Client: The target is a phage integrase family protein from Terrimicrobium sacchariphilum.

Target sequence: MEEPEKGEPPKVILTVAQMKALLAAEMPVYMRSWIVLGGFAGIRTEELLRMTWNAVNLEEKEIHVSREAIKRTRGGMRERYVSMLPAVIRHSPQGQSGKIIPVARTTFHYHAKRIAKAVFNIEDGWPHNCLRHSFASYHLAMWEDSGKTAHQMGHTSPNMVHQNYARAVKKKEATEWWAL

Starting minibinder: LSPGFQVLNLEDEEDQAVVRRLAEDVPDAAYAEFVEDDEGIEEVHIRSAKGGLLFYLDHDALDEER

In silico complex, binder last:
Amino acid sequence: MEEPEKGEPPKVILTVAQMKALLAAEMPVYMRSWIVLGGFAGIRTEELLRMTWNAVNLEEKEIHVSREAIKRTRGGMRERYVSMLPAVIRHSPQGQSGKIIPVARTTFHYHAKRIAKAVFNIEDGWPHNCLRHSFASYHLAMWEDSGKTAHQMGHTSPNMVHQNYARAVKKKEATEWWAL
Amino acid sequence: LSPGFQVLNLEDEEDQAVVRRLAEDVPDAAYAEFVEDDEGIEEVHIRSAKGGLLFYLDHDALDEER
């Protein structure tokens, strides 16, 4: 039996066309919330799974990623207020309350796999962390400030953001991403 | 649990038991592995035979499942 390939897999960064296709697809409202908040706000899936809509302040255009949402991360993740850039506001579902993703983890992963198949024609699961990788890449390419990108993502060091996401996408593509 | 389903890179027997229990509800699960990603987040991944990621949880979520 072949051993599974080990090591760090390549980061998947969504194209603008792929994100446009996701935004046009039919899906449960909580899966759309996940896609929008991951891809345009950079919030980790595990954080979103712990969050409620009380974290979202539309008047101040901020999302509070609290200590409860982060839990015990060894990577130095920080409690933070994430700015709601216009793309977040444009695409976020309206009138929601309670848990942002109000389903069991197995149900969430079931829908993610089916969305990846339907929209990306990928048979073997949702590409891991691709929404967060896309946020980081397009945010860094657009504003060229690894400190700001790191802060939005809850990172303690901008070096990790720069090393992982610098030059991952072009400025032209970032302009298109943020205009979606 | 089947001796063919391996939980790689995770030595704690209670954690392995939790992962095996979760995998019973994950169609096509072939193996699991403990990883640390490039952001330093510790996760357990449950994968298909071809290596596709079917399910995951971070270490805090794993503790909650005990």

Consultant: All structures and binding outcomes here are computer predictions, not measurements.

Client: Would ordering L57E give me a better binder than I have now?

Consultant: No, a far worse one is predicted. L57, on the binder's fourth strand, rests against target R105. Glutamate keeps that contact and adds a salt bridge, so a hydrophobic side chain apparently matters more here than pairing charges.

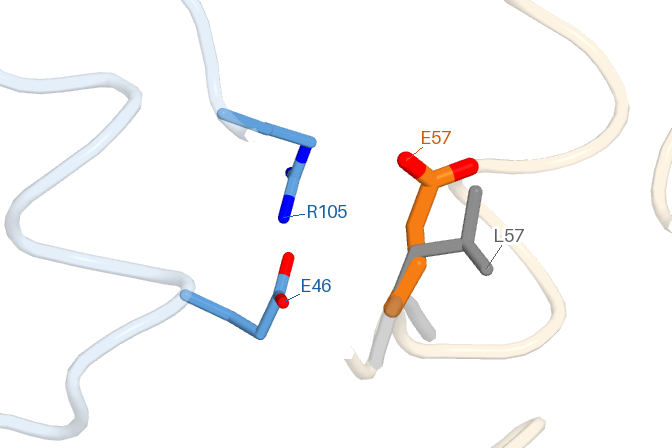
L57E beside target E46 and R105, with the old side chain gray, the new one orange and target residues blue. Each close-up shows one of several predicted models, with close polar atoms joined by dashes; the text counts only contacts that most of the models share.

Client: Tell me whether D38K with H45L affects binding.

Consultant: It seems to: predicted binding weakens. Binder loop residue D38 forms a salt bridge with target K11, though it lies near the negative E8. Lysine gives up that bridge and touches target E5. Binder position 45 only grazes target H128 either way, and the binder's E43 loses its bridge to target R44. Neither substitution can be blamed alone.

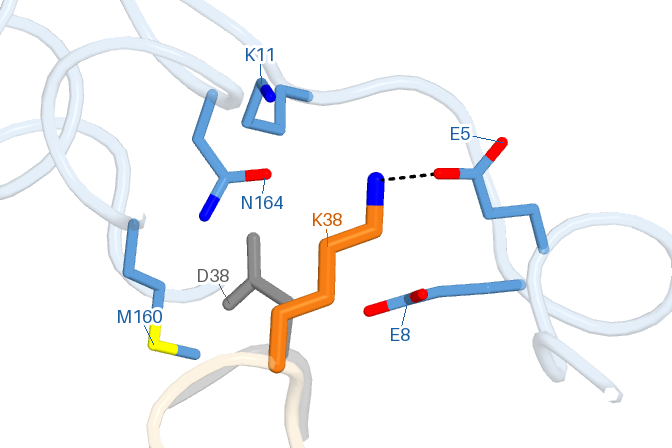
D38K with target E5, E8, K11, M160 and N164.

Client: Does the E64L mutant lose affinity for the target?

Consultant: No, predicted affinity is about the same. This position on the binder's second helix loses its salt bridge to target K71, and binder D60 loses a hydrogen bond, while binder D58 replaces E43 as the partner of target R44. The K71 bridge looks dispensable, but with no gain, E64 stays.

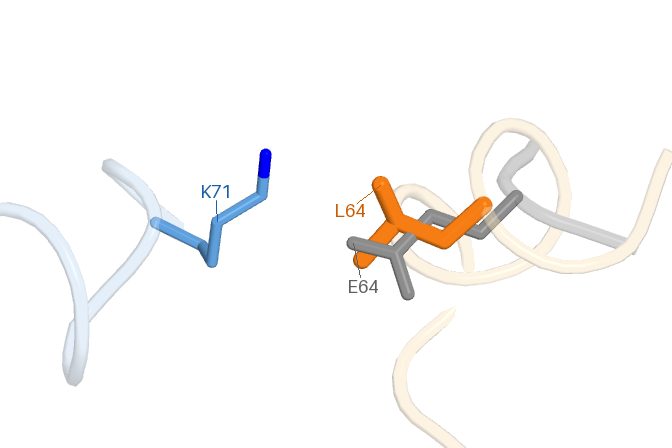
E64L beside target K71.

Client: Would E39V with A61I give me a better binder?

Consultant: No, it is expected to be far worse. The binder's E39 bridges target R44 and R132 and hydrogen-bonds to H155, whereas its A61 hardly reaches the target. The mutant cannot be placed reliably, so its contacts are unknown. Removing an acid from between two arginines is a plausible cause, but the bulkier isoleucine may contribute.

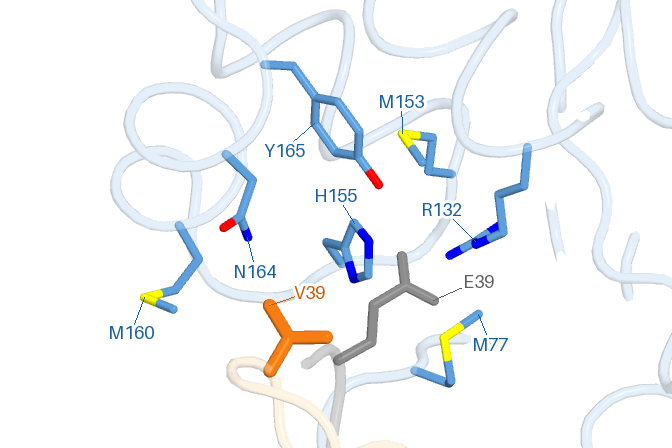
E39V among target residues including M77, R132 and H155.

Client: Does L57W affect how the binder binds?

Consultant: It seems to: modelled binding weakens sharply. Unlike leucine, tryptophan only brushes target R105, and binder Y56 loses its backbone hydrogen bond to target H109. The large ring probably fits poorly and disturbs the strand.

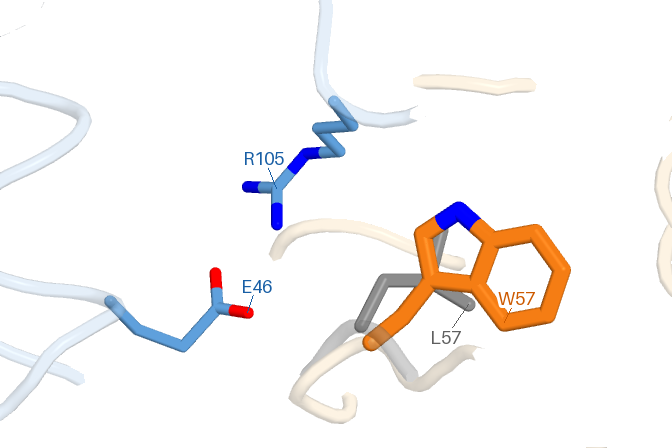
L57W beside target E46 and R105.

Client: Does the E42I mutant lose affinity?

Consultant: Yes, the predicted loss is large. E42, on the binder's third strand, forms a salt bridge with target R74. Isoleucine still lies against R74 but cannot pair with its charge, and binder E39 loses its packing against target R132. The cause could be the missing charge or isoleucine's shape, which branches close to the backbone.

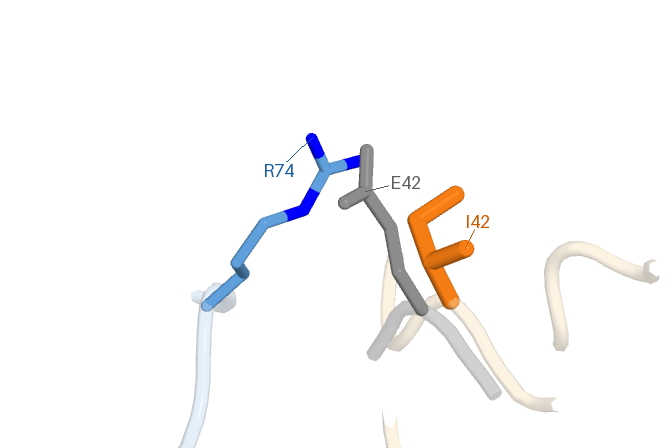
E42I beside target R74.

Client: Would ordering L57K get me a better binder?

Consultant: No, a worse one, by prediction. Lysine keeps leucine's contact with target R105 but puts two positive charges together. Nearby salt bridges shift too, with binder D58 trading target R50 for R44. Since glutamate and tryptophan also do worse, this site seems to suit an uncharged side chain of moderate size.

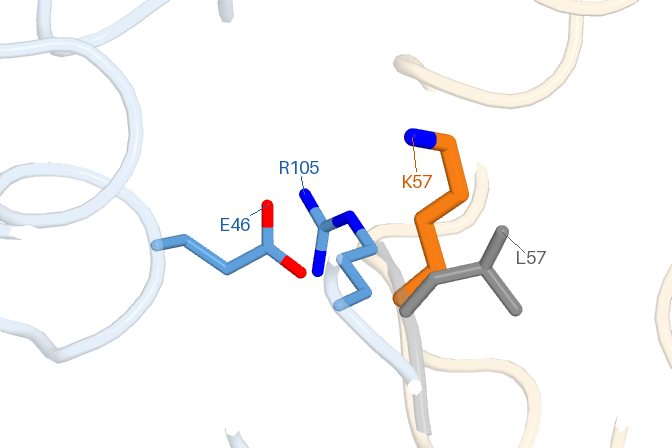
L57K beside target E46 and R105.

Client: Tell me whether L53F with F55V changes binding.

Consultant: It seems to: computed binding weakens. Binder position 53 contacts target H128 with either side chain. At binder position 55, the shorter valine still meets target R105 and H109 but no longer T106. The backbone hydrogen bond from binder Y56 to target H109 goes, as does binder E64's bridge to target K71. Lost reach may be the problem, though the substitutions are not separated.

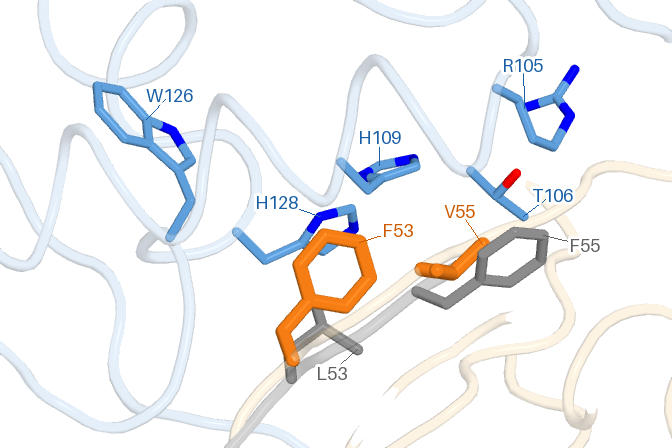
L53F and F55V with target R105, T106, H109, W126 and H128.

Client: Does the G51D mutant lose affinity?

Consultant: Yes, predicted affinity falls. Neither residue in this binder loop makes lasting contact with the target, so the contacts don't explain it. The loop may need glycine's backbone flexibility.

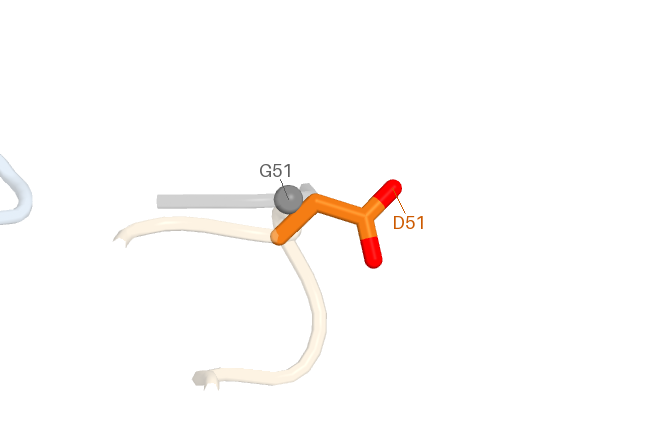
G51D, with no target residue near enough to be drawn.

Client: Would Y31W give me a better binder?

Consultant: No, an equivalent one is predicted. Y31, on the binder's second strand, leans on target P4, while tryptophan finds no stable partner. That contact appears to matter little, and the starting sequence remains the best design so far.

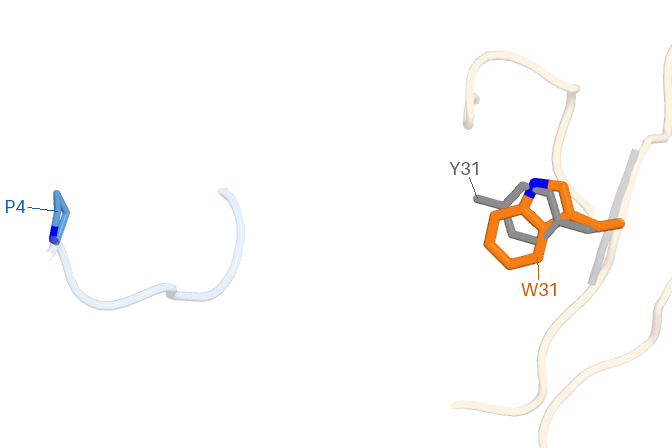
Y31W with target P4.

Client: Tell me whether F55M affects binding.

Consultant: It seems to: predicted binding improves. Methionine keeps phenylalanine's contacts with target R105, T106 and H109. Elsewhere, binder D38 gains a hydrogen bond to target H133, and binder E65 a salt bridge to target R105. A long, flexible side chain may cover the same patch while letting the binder settle better. This mutant becomes the best design so far.

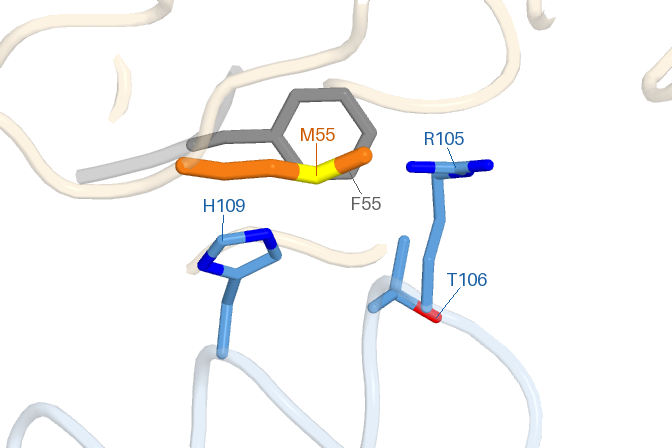
F55M with target R105, T106 and H109.

Client: Does that design lose affinity if I add F34L and E42L?

Consultant: No, it is predicted to gain affinity. Binder position 34 has no persistent target contact before or after. Leucine at 42 gives up the salt bridge to target R74 and only skims it, while binder D58 gains a bridge to target R44 and binder D60 a hydrogen bond to the backbone of target T73. Some contacts go, including the new bond to target H133. Neither substitution earns the credit alone, but position 42 evidently can do without a charge here. Both are carried forward.

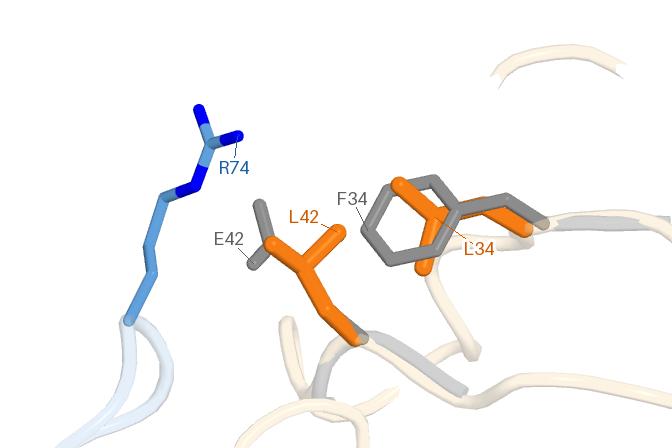
E42L and F34L, with target R74.

Client: Would ordering L42I with E65K improve on that?

Consultant: No, the prediction is a far worse binder. Isoleucine sits more closely against target R74 than leucine, and binder E36 loses its bridge to that arginine. Lysine at 65 loses glutamate's bridge to target R105. Either could hurt, but both mutants with isoleucine at 42 do badly, which casts suspicion on its shape.

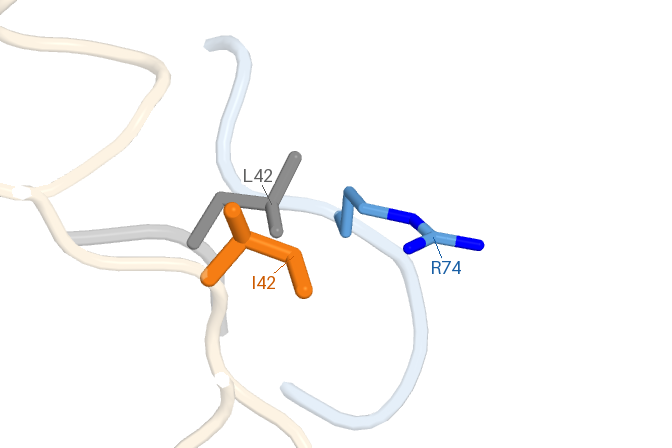
L42I beside target R74.

Client: Does E39D with L53A affect binding?

Consultant: It seems to: modelled binding weakens. Aspartate keeps glutamate's links to target R132 and H155 and adds contacts with R44 and M77. Alanine loses leucine's hold on target H128, only grazing D124 to W126, and binder E36 loses its bridge to target R74. Those losses look likelier causes than the shorter acid, although neither substitution appears alone.

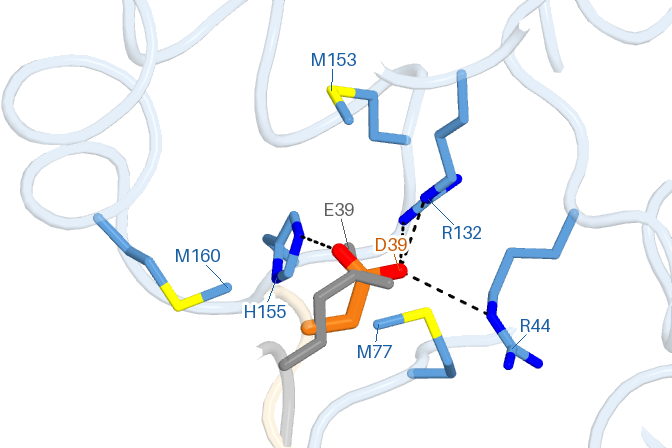
E39D among target residues including R44, M77, R132 and H155.

Client: Does the mutant with E43R and L54A lose affinity?

Consultant: Yes, a loss is predicted. Arginine, like glutamate, hydrogen-bonds to target H128, but it brings positive charge near target R44 and K71. Alanine loses leucine's packing against target K113, and binder E36, Y56 and D58 each lose a contact. Charge, lost packing or both could be responsible.

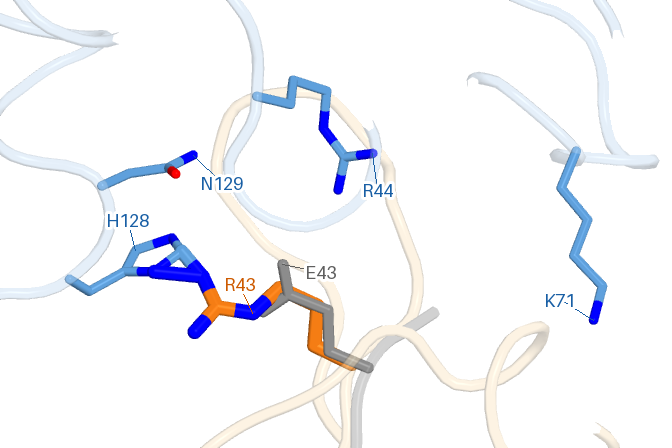
E43R with target R44, K71, H128 and N129.

Client: Would E43L alone give me a better binder?

Consultant: No, a worse one is expected. Leucine cannot make glutamate's hydrogen bond to target H128 and scarcely meets it or R44. The bridge from binder E36 to target R74 also disappears. This polar patch seems to prefer glutamate.

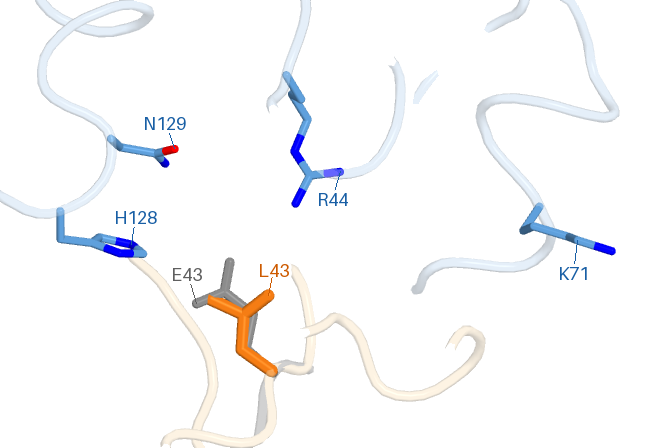
E43L with target R44, K71, H128 and N129.

Client: Which design is best overall?

Consultant: The one carrying F34L, E42L and F55M. It is predicted to bind far better than the start, and its interface is modelled with confidence.

Final sequence: LSPGFQVLNLEDEEDQAVVRRLAEDVPDAAYAELVEDDEGILEVHIRSAKGGLLMYLDHDALDEER

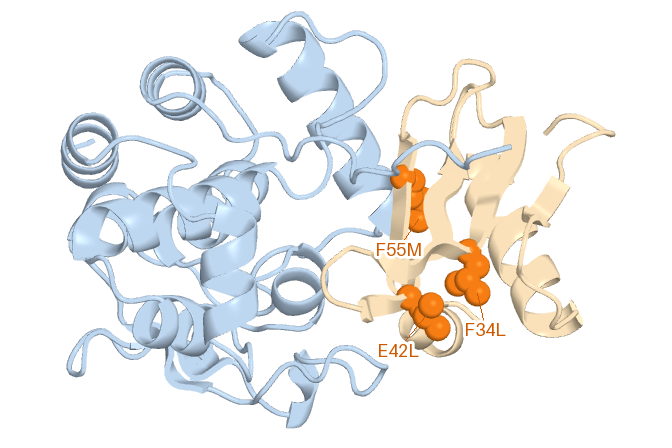
The final complex, with the target pale blue, the binder pale orange and the side chains of F34L, E42L and F55M as orange spheres.

Client: So what does this target want from a binder?

Consultant: The predictions favor a well-fitted hydrophobic stretch flanked by acids. In and just before the binder's fourth strand, L53 meets target H128, L54 meets target K113, M55 spans target R105, T106 and H109, and L57 rests on target R105. Binder Y56 adds hydrogen bonds to target T45 and H109. Methionine beats phenylalanine at 55, and leucine beats glutamate, lysine and tryptophan at 57.

Around that stretch, binder acids complement a largely positive surface: D28 pairs with target K113, E36 with R74, D38 with K11, E39 with R132, D58 with R44 and R50, and E64 and E65 with R105. Binder E43 hydrogen-bonds to target H128. Not every salt bridge is needed, since leucine at 42 does well alongside F34L.

In the binder, the predictions argue against isoleucine at 42, leucine at 43 and aspartate in place of G51. Less certainly, because the substitutions come in pairs, they favor keeping the acids at 38, 39 and 65, avoiding arginine at 43, and not shortening the side chains at 53 to 55.